# Shaping a minibinder for a repair endonuclease

The target is very-short-patch-repair endonuclease from Flavobacteriaceae.

Target sequence: MHGEAKSDKFAFAEYLRKNATPEETKLWEYLKQRPKGYKFRRQHPFNDYILDFYCHRAKLSIEIDGPIHSTQKQYDKDRTSVINEYGISEIRFSNEEIRTNFRKVKETIIATITSITKNHSL

Starting binder: DKPISRRAAKYIFVQLRGLIRAAKTERELDAIRAALKRGARSNNYGKKYLEVVLFFIELIYRRQKREIRRRAAQ

Co-folded model of the target and the binder:
Amino acid sequence: MHGEAKSDKFAFAEYLRKNATPEETKLWEYLKQRPKGYKFRRQHPFNDYILDFYCHRAKLSIEIDGPIHSTQKQYDKDRTSVINEYGISEIRFSNEEIRTNFRKVKETIIATITSITKNHSL
Amino acid sequence: DKPISRRAAKYIFVQLRGLIRAAKTERELDAIRAALKRGARSNNYGKKYLEVVLFFIELIYRRQKREIRRRAAQ
């Protein structure tokens, strides 16, 4: 049964990809076109987390941010700390921003990539 | 029926994983699985929430059960 299975985290990531929300699908349809030549991966396993969209070349994680319960704040804090330790920049958009202001979402993504890559030697 | 956000779902998965993977025996594992299922059912967050959380519990449980059995065979 599990001989070909990945870890539980990889199986969960595959489930998320197969069951993407409309907002995740909309953002992915843009990101999969490699804006400015930057390749993104969706539902990317990273340590104990799964990043919504990740571009390794830019060290950029893009998250579609939703409400979390107060009992989940410790895990959110731990995740942010780990991401910061690895030098990964994170930007967040609400589902509403994806649905109703997608032009601004795209502009913000491009501006962020440009800012990050101006500061890299390579 | 109110779906949970994907961000909340991911945090719930990580939290459940930490709890379930702390079990070192099959008895502990079965106990934590039952307790987590009871807690999930008592939270009336909606049918979609419950279905997803129960799926996470079983996914992680199967992995941990295999790991406990592997260690016991060593």

All structures and outcomes here are computed predictions, untested by experiment.

## The binder's first and third helices

Problem: What's the predicted binding outcome of Ala8Glu with Val52Phe?

Solution: An improvement, and both swaps carry forward. On the binder's third helix, Phe52 rests against target Tyr15, which valine only grazed, while binder Phe55 loses that contact. Glu8, on the first helix, merely brushes the target. The new ring plausibly helps, but this round cannot separate the swaps.

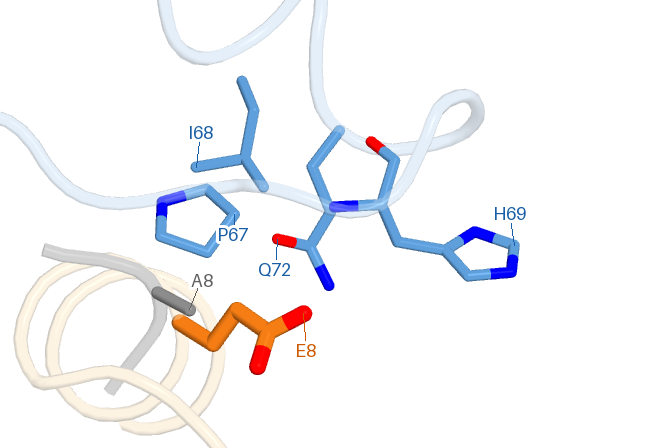
Ala8Glu is shown with the old side chain gray, the new one orange, and target Pro67, His69 and Gln72 blue. Only one of the repeated predictions is pictured each time, with dashes for its possible hydrogen bonds; the text goes by what most predictions agree on, which may be fewer bonds.

Problem: Gain, loss or no change from Arg17Tyr with Arg21Lys?

Solution: A large predicted loss against the best design so far. Both first-helix arginines formed salt bridges with target Asp8, and Arg17 also paired with target Asp48. Tyrosine lacks that charge, but the variant cannot be placed reliably, so the cause is uncertain.

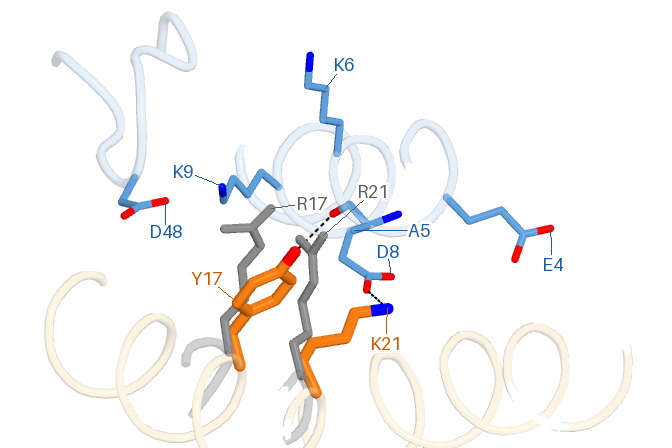
Arg17Tyr and Arg21Lys appear with target Asp8, Lys9 and Asp48.

Problem: Is Ile4Pro a help, a hindrance or neither for binding?

Solution: A predicted help, and it stays. Neither residue holds a lasting target contact from this binder loop, and neighboring Ser5 loses its hydrogen bond to target Pro67's backbone. Proline may stiffen the loop; the contacts don't explain the gain.

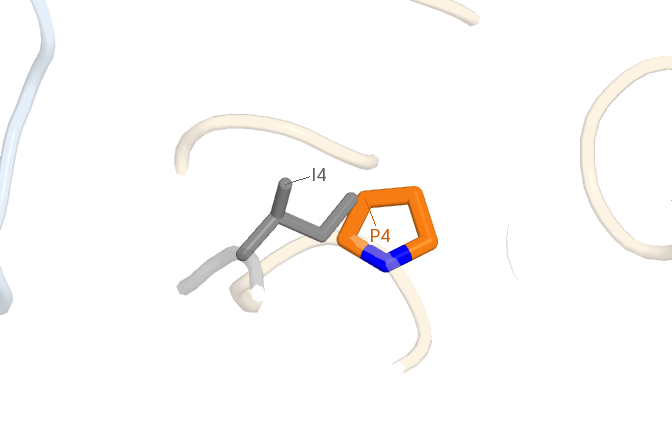
Ile4Pro is shown with no target residue close enough to draw.

## Along the first helix

Problem: Could Arg6Tyr give the binder a tighter hold?

Solution: No, a far looser hold is predicted. Arginine hydrogen-bonded to the backbone of target Leu16 and Asn19 and formed a salt bridge with Glu24. Tyrosine keeps those backbone bonds and touches more residues, but offers Glu24 only a hydrogen bond. Extra packing apparently cannot replace the charge pairing.

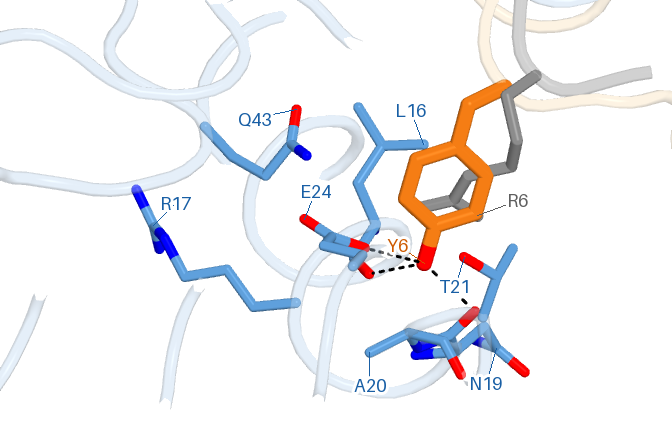
Arg6Tyr appears with target Leu16, Asn19 and Glu24.

Problem: Does the binder bind better with Tyr11Glu and Phe13His?

Solution: No, it is predicted to bind far worse. Binder Glu11 loses tyrosine's packing against target Tyr75, while binder His13 still meets target Phe12 and hydrogen-bonds to Asp8. Both swaps bring more polar groups to aromatic surfaces, and either could be responsible.

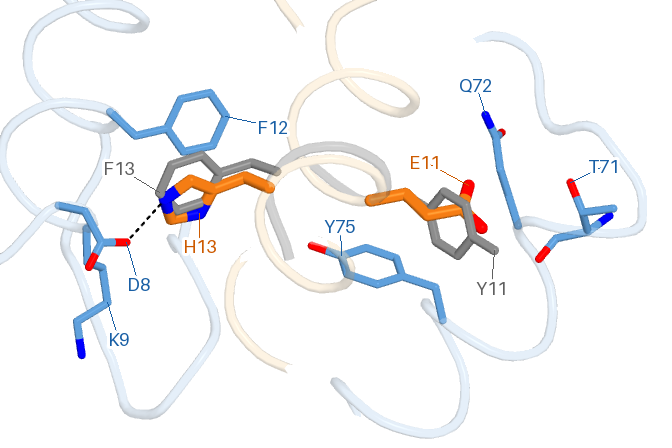
Tyr11Glu and Phe13His appear with target Asp8, Phe12, Gln72 and Tyr75.

Problem: What's the binding outcome of Arg6Ile with Ile60Tyr?

Solution: A large predicted reduction, with no dependable bound arrangement. Isoleucine cannot reproduce arginine's hydrogen bonds or its salt bridge to target Glu24. Third-helix Ile60 only skimmed target Asp8, though a bulky tyrosine there may also contribute.

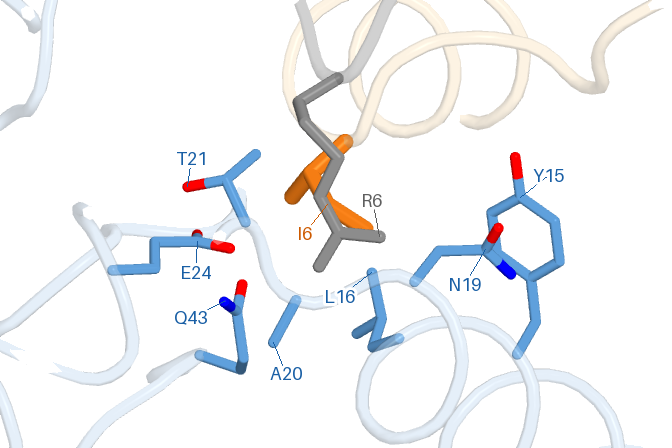
Arg6Ile is shown with target Leu16, Asn19 and Glu24.

Problem: Gain, loss or no change from Lys10Leu?

Solution: A large computed loss, leaving the binder's placement uncertain. Lysine lay against target Phe12, Leu16 and Ile50, hydrogen-bonded to Gln43 and the Ile50 backbone, and paired with Asp52. Leucine offers only hydrocarbon, suggesting the charged tip is crucial.

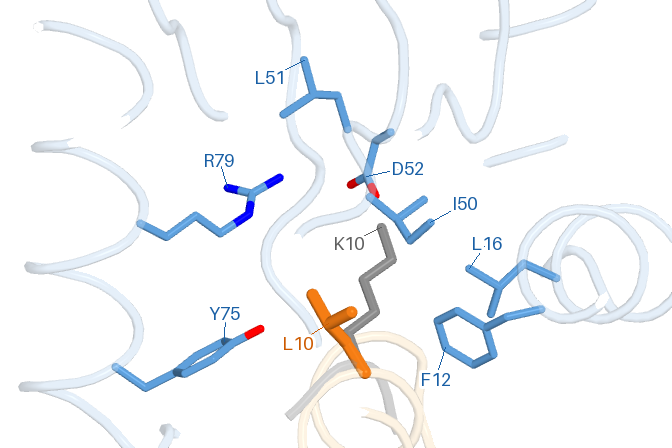
Lys10Leu appears with target Phe12, Leu16, Ile50 and Asp52.

Problem: What's the verdict on Arg17Met: help, hindrance or neither?

Solution: A major predicted hindrance. Methionine still touches target Lys9 but gives up the salt bridges to Asp8 and Asp48. Since it too is long and flexible, missing charge is the likely reason.

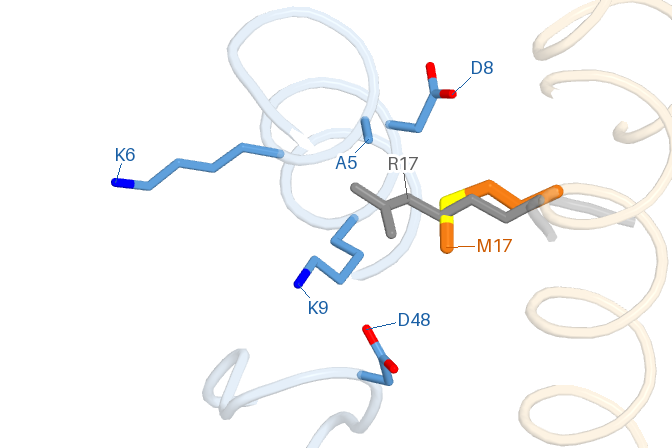
Arg17Met is shown with target Asp8, Lys9 and Asp48.

## Around target Asp8

Problem: Could Arg63Phe tighten the binder's hold?

Solution: Yes, the modelled hold is tighter, and the swap joins the best design so far. From the third helix, arginine leaned on target Asp8 without forming a salt bridge. Phenylalanine spreads across target Lys6, Ser7 and Asp8, so a flat ring seems to cover this patch better.

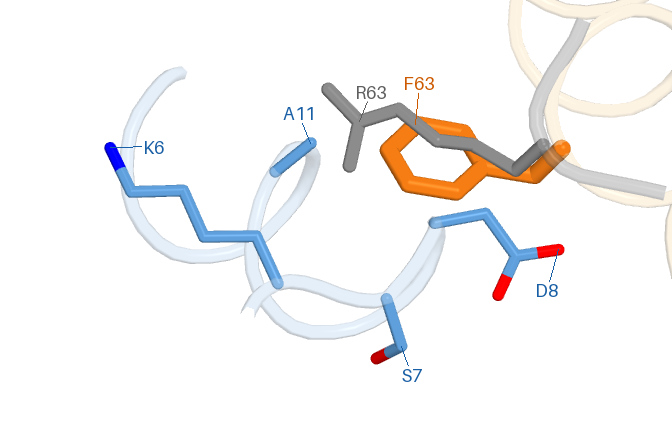
Arg63Phe appears with target Lys6, Ser7 and Asp8.

Problem: Does the binder bind better with Glu67Arg?

Solution: No, predicted binding is about the same, so Glu67 stays. This third-helix position goes from no stable contact to a salt bridge with target Asp8, but binder Arg21 loses its own bridge there. The changes may cancel.

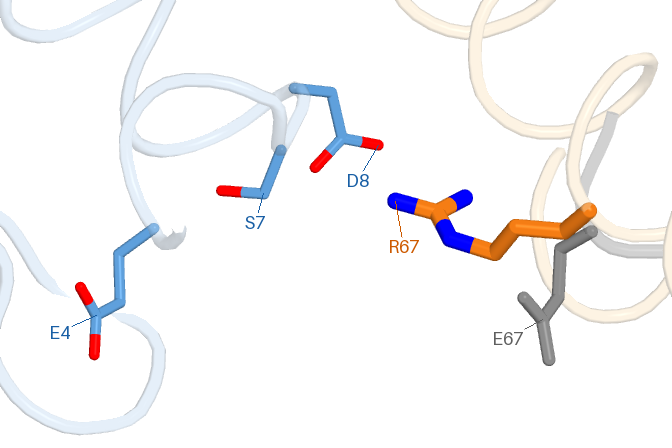
Glu67Arg is shown with target Glu4, Ser7 and Asp8.

Problem: What's the binding outcome of Gln15His with Arg17Lys?

Solution: A predicted reduction. On the first helix, His15 loses glutamine's faint contact with target Tyr75, and Lys17 only grazes target Asp8 and Asp48. Lysine probably lacks the reach and forked tip to bridge both, although the swaps are not tested separately.

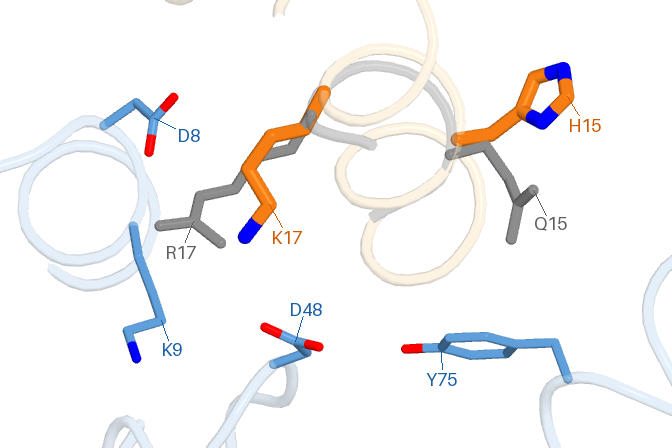
Gln15His and Arg17Lys appear with target Asp8, Asp48 and Tyr75.

## Facing target Gln72 and Tyr75

Problem: Gain, loss or no change from Tyr11Phe with Gly46Pro?

Solution: No real change in predicted binding, and neither is kept. Phenylalanine meets target Gln72 and Tyr75 as tyrosine did, suggesting the hydroxyl is dispensable. Binder loop position 46 has no persistent target contact either way.

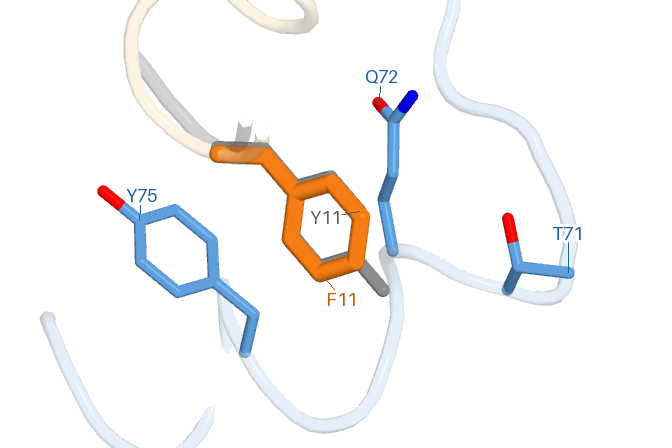
Tyr11Phe is shown with target Thr71, Gln72 and Tyr75.

Problem: Are Tyr11Met and Arg66Glu a help, a hindrance or neither?

Solution: A predicted help, and both carry forward. Methionine preserves the packing against target Gln72 and Tyr75, while third-helix position 66 stays out of steady contact. Binder Arg7 trades its bridge to target Asp76 for hydrogen bonds to Gln72 and the Pro67 backbone. That rearrangement may matter, but neither swap earns sole credit.

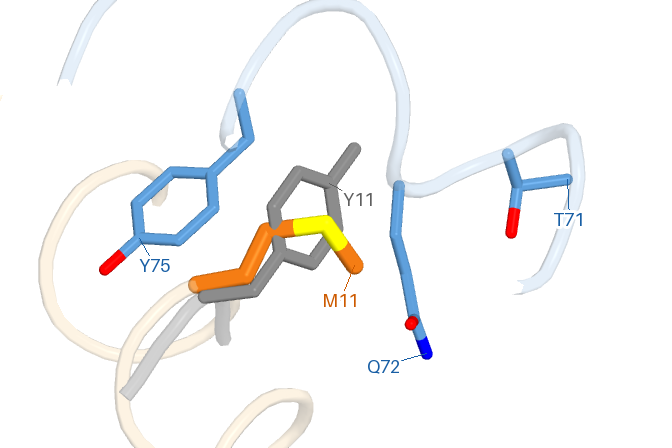
Tyr11Met appears with target Thr71, Gln72 and Tyr75.

## Target Phe12 and the acidic patches

Problem: Could Lys10Met with Arg17Phe give a tighter hold?

Solution: No, the expected hold is far looser, and no trustworthy complex emerges. The swaps remove the charges that paired with target Asp52, Asp8 and Asp48, echoing the earlier hydrophobic replacements at each position.

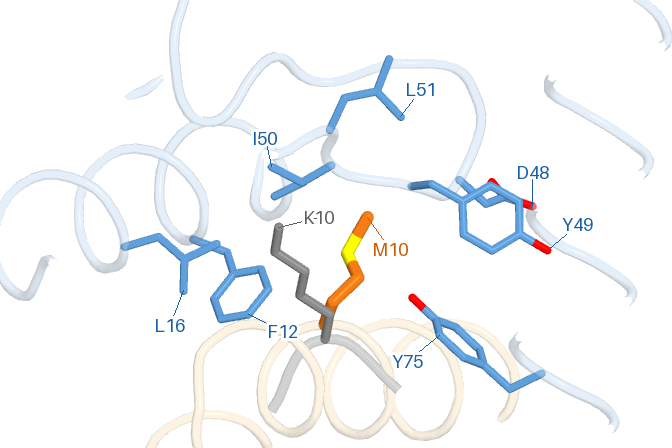
Lys10Met, laid onto the earlier design's pose, appears with target Phe12, Leu16 and Ile50.

Problem: Does the binder bind better with Leu59Trp?

Solution: No, predicted binding is far worse. Third-helix Leu59 sat against target Ala11; tryptophan also reaches Phe12 and Tyr15. Meanwhile binder Arg7 loses its bond to target Pro67's backbone. The bulky ring may shift the binder, though the contacts don't explain so large a drop.

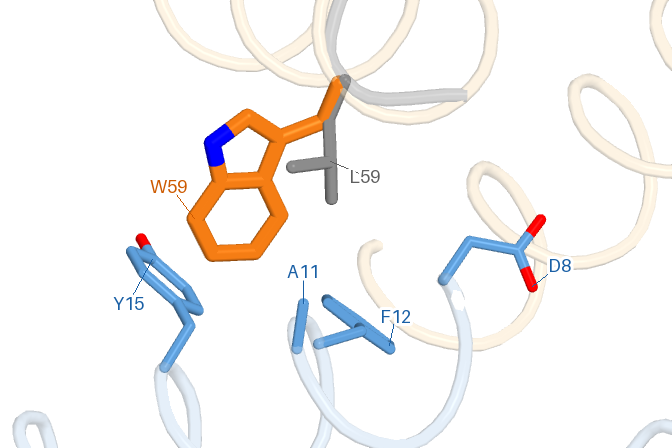
Leu59Trp is shown with target Ala11, Phe12 and Tyr15.

Problem: What's the binding outcome of Arg7Lys?

Solution: No meaningful shift is predicted, so arginine stays on the first helix. Lysine loses arginine's packing and hydrogen bonds around target Pro67, Ile68 and Gln72, but keeps the salt bridge to Asp65. That pairing may be what counts here.

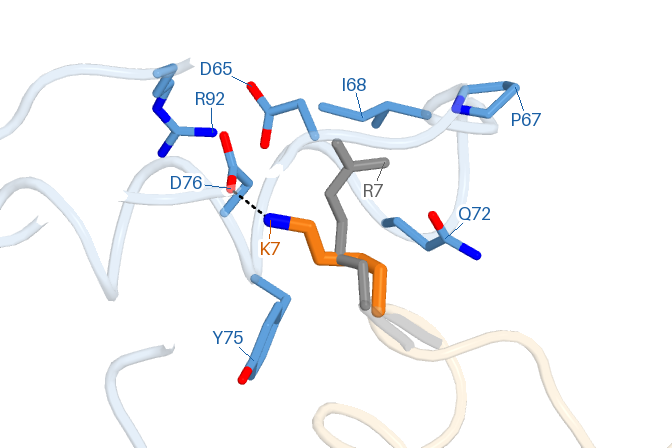
Arg7Lys appears with target Asp65, Pro67, Ile68 and Gln72.

Problem: Gain, loss or no change from Phe13Ser with Arg17Lys?

Solution: A large predicted loss. Phenylalanine covered target Asp8, Lys9 and Phe12, whereas little serine reaches only Phe12. Lysine again misses both aspartate bridges. The drop exceeds that of the earlier round containing Arg17Lys, hinting that the ring matters too.

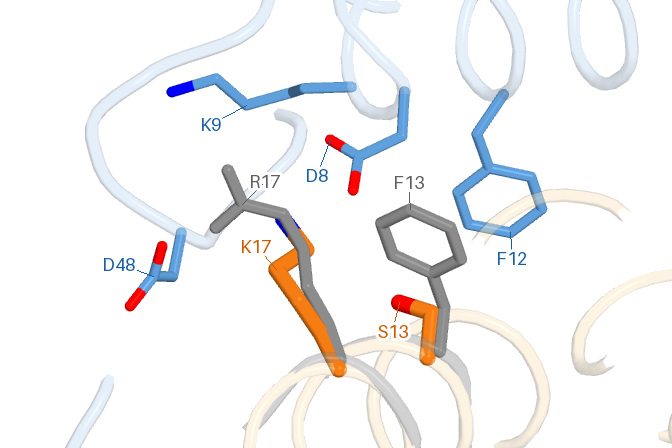
Phe13Ser and Arg17Lys appear with target Asp8, Lys9, Phe12 and Asp48.

Problem: What's the verdict on Arg6Lys with Arg21Ala: help, hindrance or neither?

Solution: A predicted hindrance. Binder Lys6 keeps the bridge to target Glu24 and picks up Asp52 and the Ile64 backbone, but loses the backbone bonds to Leu16 and Asn19. Binder Ala21 sheds a marginal contact with target Asp8. Charge alone may be insufficient at position 6, though either swap could contribute.

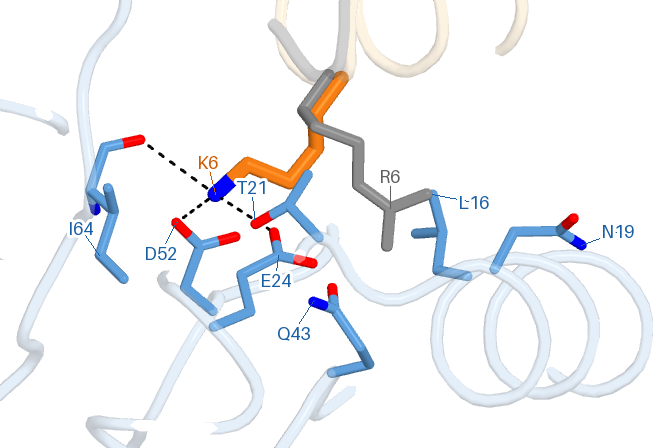
Arg6Lys is shown with target Leu16, Asn19, Glu24 and Asp52.

Problem: Could Val14Arg give the binder a tighter hold?

Solution: No, the modelled hold stays similar, and valine remains. From the first helix, both side chains rest against target Tyr49 and Tyr75. Arginine also touches target Asp48 but forms no salt bridge, perhaps explaining why it adds little.

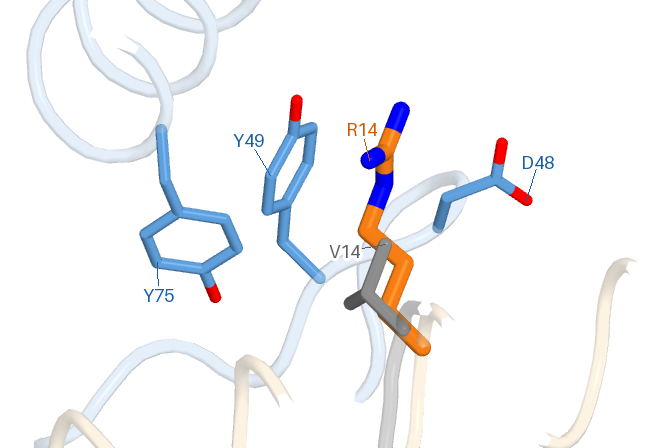
Val14Arg appears with target Asp48, Tyr49 and Tyr75.

## The whole interface

The overall best design carries Ile4Pro, Ala8Glu, Tyr11Met, Val52Phe, Arg63Phe and Arg66Glu. It ranks far above the start, with a confidently predicted interface.

Final binder: DKPPSRREAKMIFVQLRGLIRAAKTERELDAIRAALKRGARSNNYGKKYLEFVLFFIELIYRFQKEEIRRRAAQ

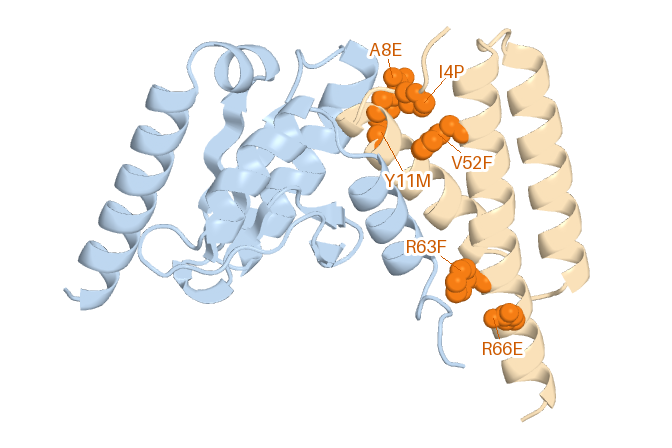
The final complex shows the target in pale blue and the binder in pale orange, with side chains that differ from the start as orange spheres.

The predictions favor precisely placed positive charges on the binder's first helix: Arg6 for target Glu24 and nearby backbone, Lys10 for target Asp52, and Arg17 for target Asp8 and Asp48. Binder position 7 accepts either arginine or lysine opposite target Asp65.

Around those charges, they favor nonpolar packing. Binder phenylalanines 13, 52 and 56 gather around target Phe12, and binder Phe63 covers the patch beside target Asp8, though only that last ring is tested alone. Facing target Tyr75, binder position 11 accommodates methionine or an aromatic ring.

They argue against uncharged residues at binder positions 6, 10 and 17, and against tryptophan at 59. Paired swaps also cast doubt on lysine at 6 or 17, glutamate at 11, and histidine or serine at 13. Extra contacts alone do not ensure better predicted binding: the side chain's charge, reach and size have to suit the site.